Side-chain swaps in an antibody Fv against a Bacillus DUF5082 protein

The target is a DUF5082 domain-containing protein from Bacillus.

Target sequence: MSHESTLNHIHSTINQKLTDVESRIERVKTAKKEIEKEHETGIVEIRQILHPHLNSHWTGDFANDFDDERDEAHTSMYNIVNGKYEGYISQLERKIFALEIEKHSLELAGAAAKEADHLLSLGEKAVDQLSDKLRSIKNSWSWF

Starting Fv, numbered sequentially along each chain: VH: QVQLQESGPGLVKPSQTLSLTCSFSGFSPSPGLIFEGWIRQPSGKGLEWLAYILEPGFELYNPSLKSRLTISKDTSKNQVSLKITSVTAADTAVYFCARGDDRIPEYWGQGTLVTVSS VL: DIQMTQSTSSLSASVGDRVTITCRASQRLYTNLAWYQQKPGKAVKLLIYYASNLQSGVPSRFSGSGSGTDYTLTISSLQQEDFATYFCQQVKELPLTFGQGTKLEIK

The predicted pose of the binder on its target:
């Protein structure tokens, strides 16, 4: 396998992985927006539970007890729904951050591959340097 | 087993550069996003996050102090260093190194006191 | 910046008491909050991460709850070794910020 063929394979692998990680970032960001919309919808639906029409003749201790129990149920439902959605959003944000780190590592490998491009262009006088650089890339990143 | 050990000067004169080093040992390799860095506590006051580093080229700084802070990592020695330039009495504090996943400092050192005084 | 407020700076309690320490953020954290225990001269100890997850090695009498801007740390039956200062910290965005602390003292 020639140094040029090896370097072409390294570039191709990096480009394929960058395309994949960028696509995964966008899909996770889209999923996060979908969850944020569902979060807003769920909160609106819970608030609508608190708007039943109470008859003007429904007064006294029984009416107050009923409203108190409904308010406690709404507060409990809100806390469960809000906490679940916030947790999902946080998990998706952590996933995006991890993918951004992977992208950064691929960009570093890309810079190293460009240095190898320069060494290749220098011809026979840089053959040992190129060989060392390609070995360094293969040792530093497991993709190759 | 796991250890974080701060090393610092104890006393620094105003306008000088404060240099701190933290040695990490006993940690297993981790697939997570491991951040190492520094948090300080002035006497009788709250904790203030200073900086984290994941790897050379990926450093996070407290914006209010960023112009004076430099964090670096020597992976061969498992050491993380912090420099604070142009120190004043306001930089007198106990300095903690820390290590954790996803920016949550799971492990802390015992702290080292640095006093800025003439 | 996200400001973290612990409204109680000092709290007195007896062994066996149930203790609740509160923390409020100036904006929604999305459960990106941690709780710590600090004793003089010792390493700070992580208790709770992501609002409600108990750190390994921390006794089960510690628990965390909350969402949005309001979070709590609960110690269900206080022990002698629990007298310390407790801090919350937000990890939602930079700069990472801490509450000013709540000192739990023996009554």
């Amino acid at each position: 396998m020639s140094h040029e063929s090896t370097l072409n394979h390294i570039h191709s692998t990096i480009n394929q992985k960058l395309t994949d990680v960028e696509s995964r970032i966008e899909r996770v960001k889209t999923a996060k927006k979908e969850i944020e919309k569902e979060h807003e919808t769920g909160i609106v639906e819970i608030r609508q539970i608190l708007h039943p029409h109470l008859n003007s003749h429904w007064t006294g201790d029984f009416a107050n007890d009923f409203d108190d129990e409904r308010d406690e149920a709404h507060t409990s439902m809100y806390n469960i729904v809000n906490g679940k959605y916030e947790g999902y959003i946080s998990q998706l944000e952590r996933k995006i951050f991890a993918l951004e780190i992977e992208k950064h590592s691929l960009e570093l490998a890309g810079a190293a591959a460009k240095e190898a491009d320069h060494l290749l262009s220098l011809g026979e006088k840089a053959v040992d340097q190129l060989s060392d650089k390609l070995r360094s890339i293969k040792n530093s990143w497991s993709w190759f | 087993q796991v250890q974080l050990q701060e090393s610092g000067p104890g006393l620094v004169k105003p306008s000088q550069t404060l240099s701190l080093t933290c040695s990490f040992s006993g940690f297993s390799p981790s697939p997570g996003l491991i951040f190492e860095g520094w948090i300080r506590q002035p006497s009788g006051k709250g904790l203030e996050w200073l900086a984290y580093i994941l790897e050379p080229g990926f450093e996070l700084y407290n914006p209010s102090l960023k112009s004076r802070l430099t964090i670096s990592k020597d992976t061969s020695k498992n050491q993380v260093s912090l420099k604070i330039t142009s120190v004043t009495a306001a930089d007198t504090a106990v300095y903690f190194c820390a290590r954790g996943d996803d920016r949550i400092p799971e492990y802390w050192g015992q702290g080292t006191l640095v006093t800025v005084s003439s | 910046d996200i400001q973290m407020t612990q409204s109680t700076s000092s709290l007195s309690a007896s062994v066996g008491d149930r203790v609740t320490i509160t923390c409020r953020a100036s904006q929604r954290l999305y459960t990106n909050l941690a709780w710590y225990q600090q004793k003089p001269g010792k390493a700070v100890k992580l208790l709770i991460y992501y609002a409600s997850n108990l750190q390994s090695g921390v006794p089960s009498r510690f628990s965390g709850s909350g969402s949005g801007t309001d979070y709590t740390l609960t110690i269900s039956s206080l022990q002698q070794e629990d007298f310390a200062t407790y801090f919350c910290q937000q990890v939602k965005e930079l700069p990472l910020t801490f509450g000013q602390g709540t000192k739990l003292e023996i009554k």

Every structure and binding outcome here is a computed prediction, and none has been measured.

Judged against the starting design, VH P56N confers no change in predicted binding. Pro56, in CDR-H2, has no stable contact with the target, and the more flexible, polar Asn only grazes target Ile101 and Ser105. VH Phe35 meanwhile loses its packing against target Phe97. The starting design remains the current lead.

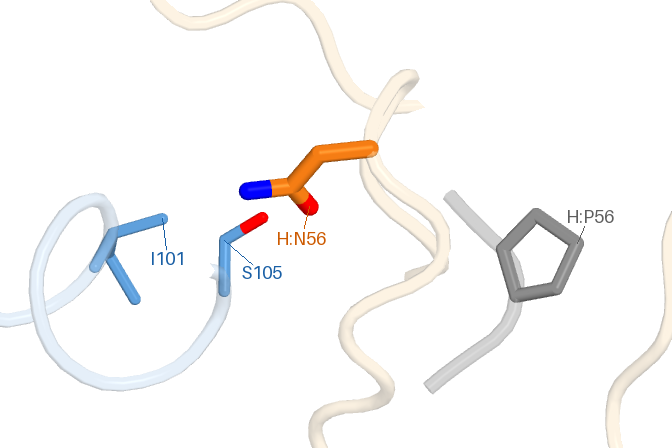
VH P56N near target Ile101 and Ser105, with the old binder overlaid on the new pose, the old side chain gray, the new one orange and target residues blue. Only one of the repeated predictions is pictured each time, with dashes for its possible hydrogen bonds; some don't hold up in repeat predictions, and the text doesn't count them.

The swap VL N32H probably binds more loosely than the current lead. Asn32, in CDR-L1, hydrogen-bonds to target Ser90. The bulkier His ring may fit poorly there, but the model cannot place this design reliably. Asn32 stays.

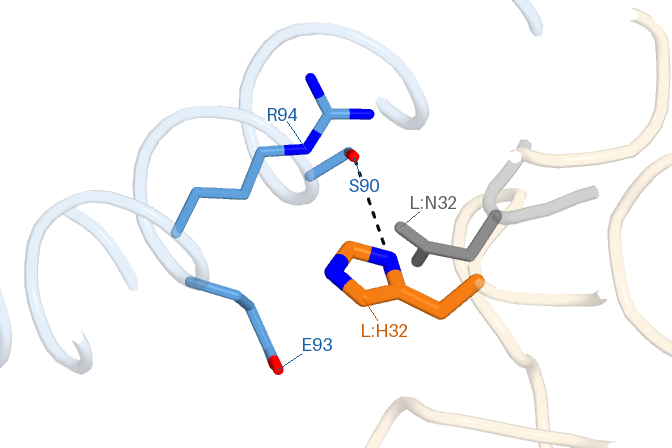
VL N32H with target Ser90, Glu93 and Arg94.

Checked in silico, VH G57D looks like a downgrade. Gly57, in CDR-H2, just brushes target His104, and the Asp design has no dependable pose. Asp adds charge and restricts the backbone, and either could disturb the loop. The swap is dropped.

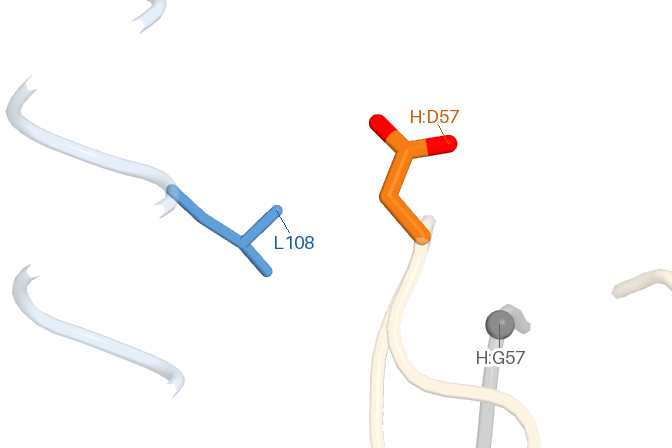
VH G57D with target Leu108.

Compared with the current lead, VH L54V confers improved predicted binding. Leu54, in CDR-H2, rests against target Ile101, whereas the shorter Val makes no consistent contact, so the contacts do not explain the gain. This design becomes the current lead.

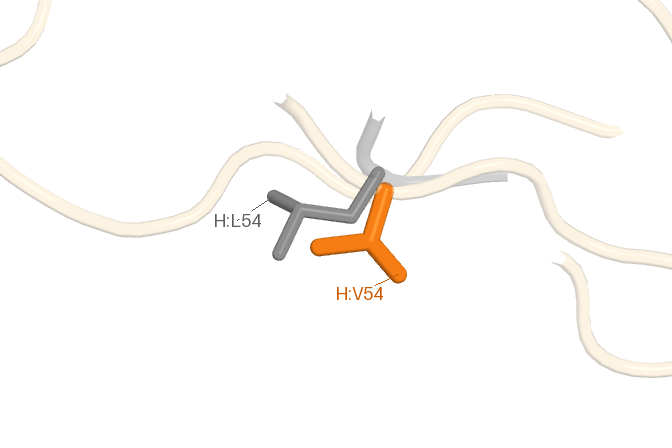
VH L54V, with the old binder overlaid on the new pose and no target residue close enough to draw.

With VL Y50H, binding is expected to be far looser than in the current lead. Tyr50, in CDR-L2, both lies against target Arg94 and hydrogen-bonds to it. No trustworthy pose emerges with His, whose smaller ring probably cannot match the surface and reach of Tyr. Tyr50 is retained.

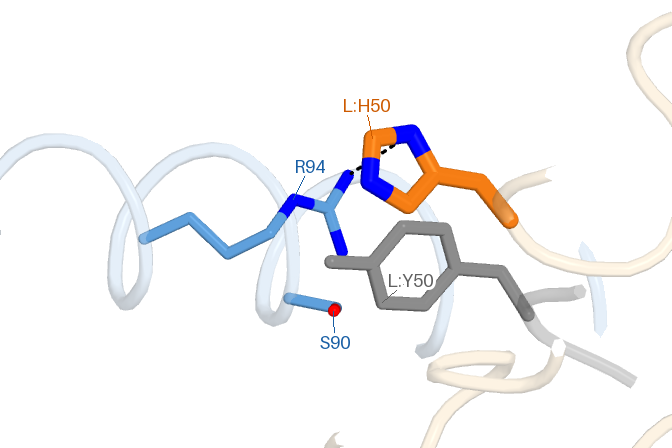
VL Y50H with target Ser90 and Arg94.

In the model, VH L33V looks like a wash. Leu and Val at this CDR-H1 position both pack against target Ala98 and Ile101, suggesting that this nonpolar patch accepts either size. A new contact between VH Glu55 and target Leu108 brings no evident benefit, and Leu33 stays.

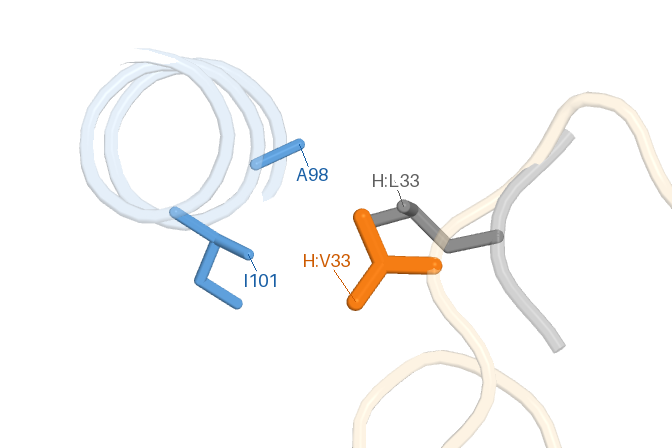
VH L33V with target Ala98 and Ile101.

Judged against the current lead, VH D102R confers greatly diminished predicted binding. Asp102, in CDR-H3, forms a salt bridge with target Arg94. The swap would bring two positive charges together, so repulsion is a plausible cause, although the new pose is uncertain. Asp102 is kept.

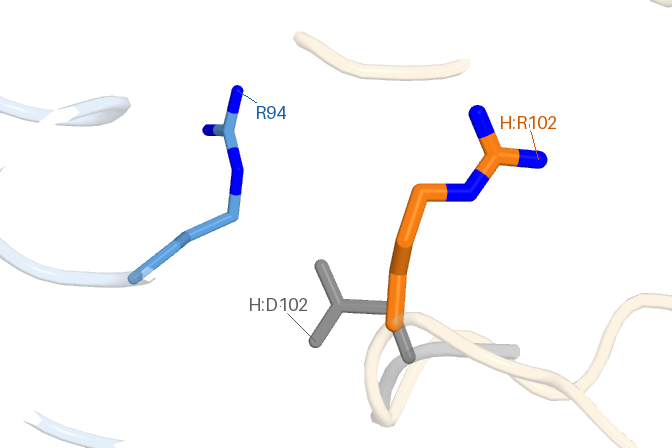
VH D102R with target Arg94, the variant overlaid on the earlier design's pose.

The swap VL Y30I is predicted to bind far more loosely than the current lead. Tyr30, in CDR-L1, lies across target Glu86 and Ile89, while the Ile design cannot be placed with confidence. Ile is hydrophobic but branched, so the broad, flat ring of Tyr may be what this helical surface needs. Tyr30 stays.

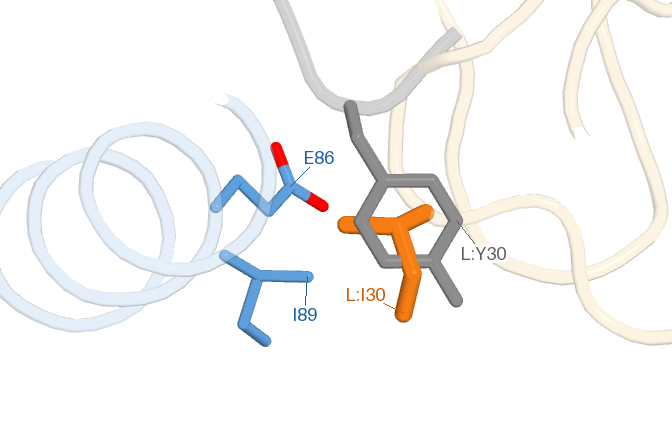
VL Y30I with target Glu86 and Ile89.

Checked in silico, VL Y50E looks like a large downgrade. Glu could in principle pair with target Arg94 in place of the packing and hydrogen bond of Tyr50, yet no reliable pose results. Together with the His design, this suggests that neither an opposite charge nor a smaller ring replaces Tyr. The current lead stands.

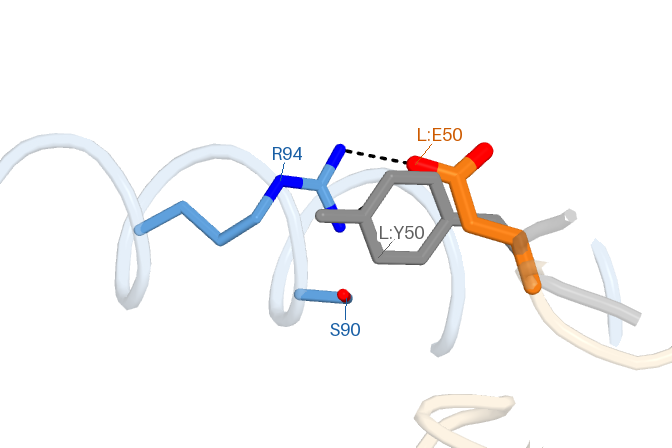
VL Y50E with target Ser90 and Arg94.

Against the current lead, VH F58T + VH R103W + VL Y30Q confers much weaker predicted binding. Beforehand, VH Phe58 in CDR-H2 contacts target Ile101 and His104, VH Arg103 in CDR-H3 contacts target Phe97, and VL Tyr30 covers target Glu86 and Ile89. The new pose is too uncertain to read. Losing Tyr30 is a reasonable suspect, given the Ile design, but the swaps cannot be separated here, and none is kept.

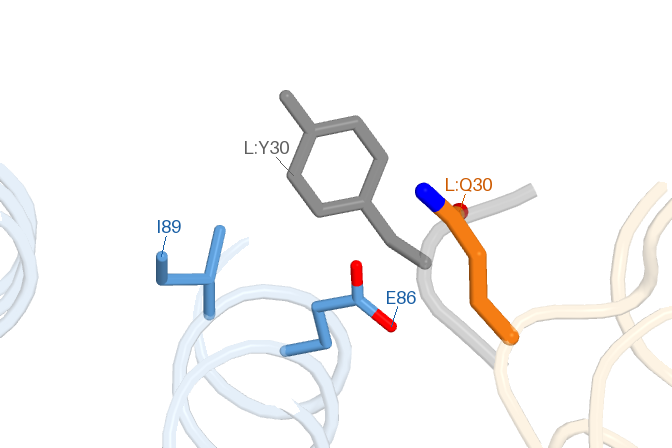
VL Y30Q with target Glu86 and Ile89.

With VL N32L, modelled binding is looser than in the current lead. Leu trades the hydrogen bond to target Ser90 for packing against target Ser90, Glu93 and Arg94. VL Thr31 and the backbone of VL Tyr30 now hydrogen-bond to that serine, while VH Leu33 loses contact with target Ala98. Since His also fares worse, a small amide appears to suit these polar surroundings better than a bulkier group. Asn32 stays.

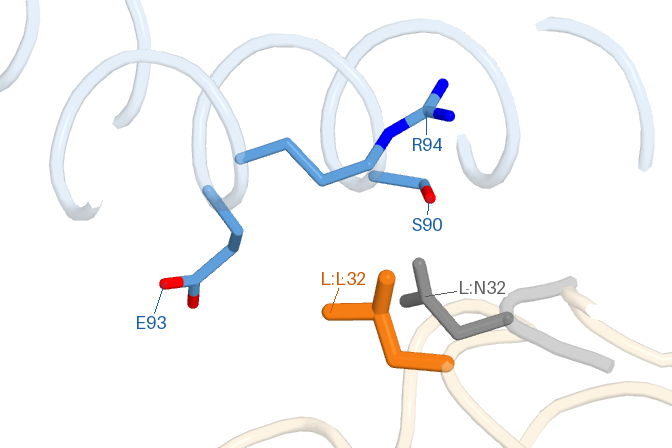
VL N32L with target Ser90, Glu93 and Arg94.

In the model, VH F58V looks like an upgrade. Val keeps the contacts of Phe with target Ile101 and His104 and adds target Ser105. Elsewhere, VH Leu60 reaches target Ile101, VL Leu94 reaches target Phe97, and VL Asn32 hydrogen-bonds to target Glu93. The smaller side chain may let the Fv settle more closely along the helix. The salt bridge from VH Asp102 to target Arg94 disappears, which suggests that D102R suffers from more than the loss of that bridge. This design becomes the current lead.

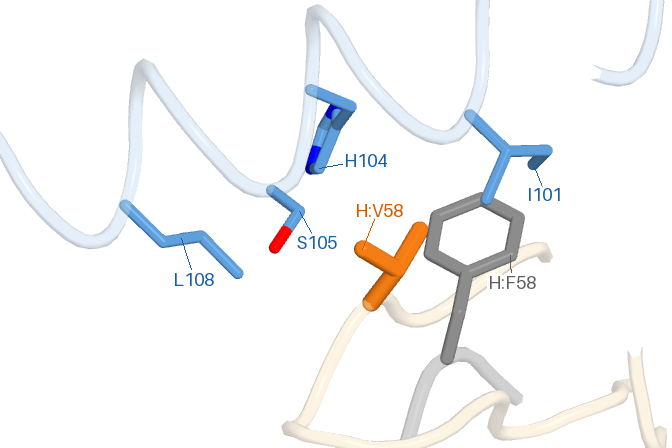
VH F58V with target Ile101, His104, Ser105 and Leu108.

Judged against the current lead, which now carries VH Val54 and Val58, VH P56N confers improved predicted binding. Pro56 here rests on target Trp141, whereas Asn lightly touches target Ile101, Glu102 and Ser105. Such faint contacts hardly explain the gain. Because the same swap is neutral in the starting design, freeing the backbone from proline may help only once its neighbors are smaller. Asn56 is carried forward.

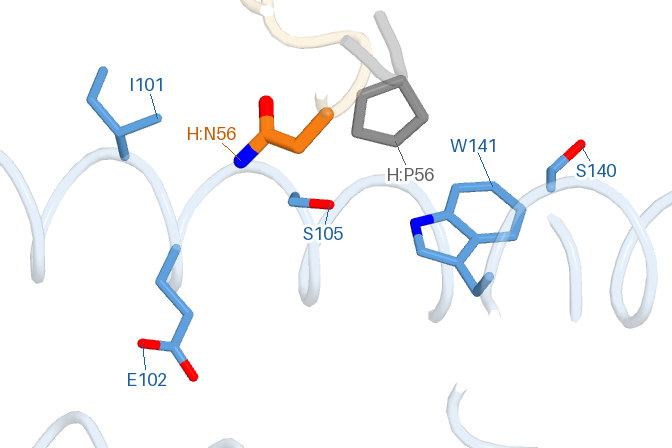
VH P56N with target Ile101, Glu102, Ser105, Ser140 and Trp141.

The combination VH V54Y + VH G57H + VL R28K is predicted to bind more tightly than the current lead. VH Val54 by now contacts target Ile101, and Tyr extends that packing to target Phe97. VH Gly57 only skims target Leu108, whereas His lies against target Ser140 and Trp141 and hydrogen-bonds to the Ser140 backbone, offering a ring that Asp lacks. In CDR-L1, VL Arg28 forms a salt bridge with target Glu86, but Lys holds no lasting contact. The VH Asn56 contact with target Ser105 gains a backbone hydrogen bond, and VH Asp102 meets target Phe97. The new CDR-H2 contacts plausibly outweigh the lost salt bridge, though no single swap can be credited. All three enter the current lead.

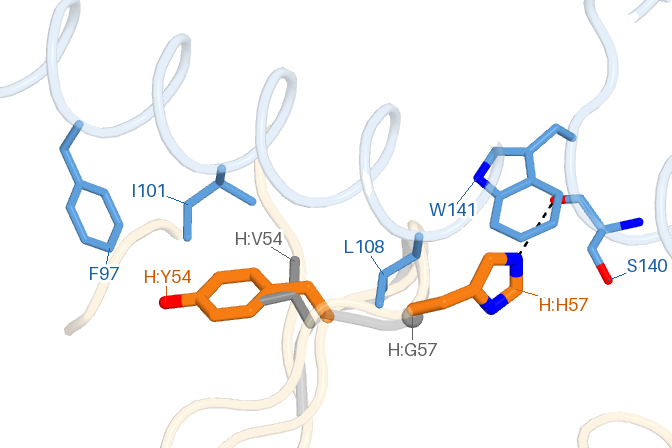
VH G57H and VH V54Y with target Phe97, Ile101, Leu108, Ser140 and Trp141.

Checked in silico, VH R103W on its own looks like a downgrade. Both Arg and Trp pack against target Phe97, but with Trp present, VH Tyr54 loses contact with target Ile101. The rigid indole may disturb a fit that the flexible Arg chain accommodates. Arg103 stays.

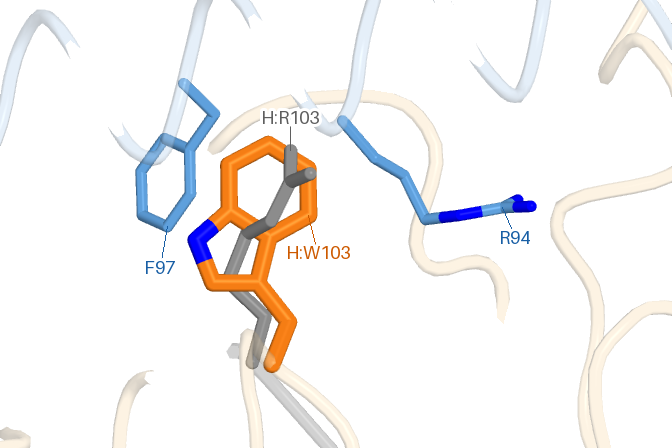
VH R103W with target Arg94 and Phe97.

Compared with the current lead, VL Q55R confers no change in predicted binding. Neither Gln nor Arg at this CDR-L2 position engages the target consistently, so the added charge presumably finds no partner. The swap is not kept.

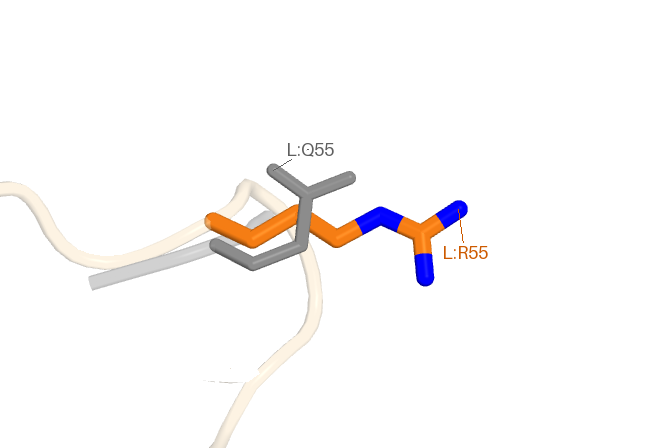
VL Q55R, with no target residue close enough to draw.

The best design overall differs from the start by VH L54Y + VH P56N + VH G57H + VH F58V + VL R28K. It is predicted to bind far better than the start, and its interface is modelled with confidence.

Final Fv: VH: QVQLQESGPGLVKPSQTLSLTCSFSGFSPSPGLIFEGWIRQPSGKGLEWLAYIYENHVELYNPSLKSRLTISKDTSKNQVSLKITSVTAADTAVYFCARGDDRIPEYWGQGTLVTVSS VL: DIQMTQSTSSLSASVGDRVTITCRASQKLYTNLAWYQQKPGKAVKLLIYYASNLQSGVPSRFSGSGSGTDYTLTISSLQQEDFATYFCQQVKELPLTFGQGTKLEIK

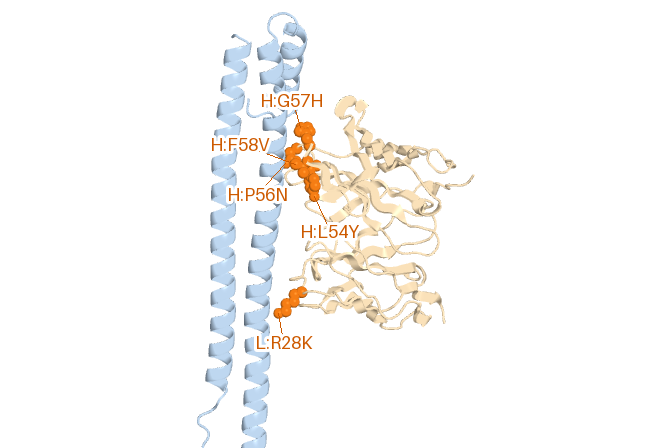
The whole final complex, with the target pale blue, the binder pale orange and the side chains that differ from the start as orange spheres.

The predictions favor a binder that covers the nonpolar helical face around target Phe97 and Ile101. VH supplies that cover with Leu or Val at 33, Tyr54, Leu60 and a compact Val58 in preference to Phe, while Asp102 and the flexible Arg103 also lie against target Phe97. In this setting VH Asn56 is favored over Pro beside target Ser105, and VH His57 reaches target Ser140 and Trp141, although His57 and Tyr54 are supported only as part of a combination.

On the more polar stretch of the helix, the predictions favor VL Tyr30 against target Glu86 and Ile89, VL Tyr50 against target Arg94, and the small, polar VL Asn32, with VL Lys92 forming a salt bridge to target Glu93. They argue most strongly against replacing either of these tyrosines or placing Arg at VH 102, and also against His or Leu at VL 32, Asp at VH 57 and Trp at VH 103.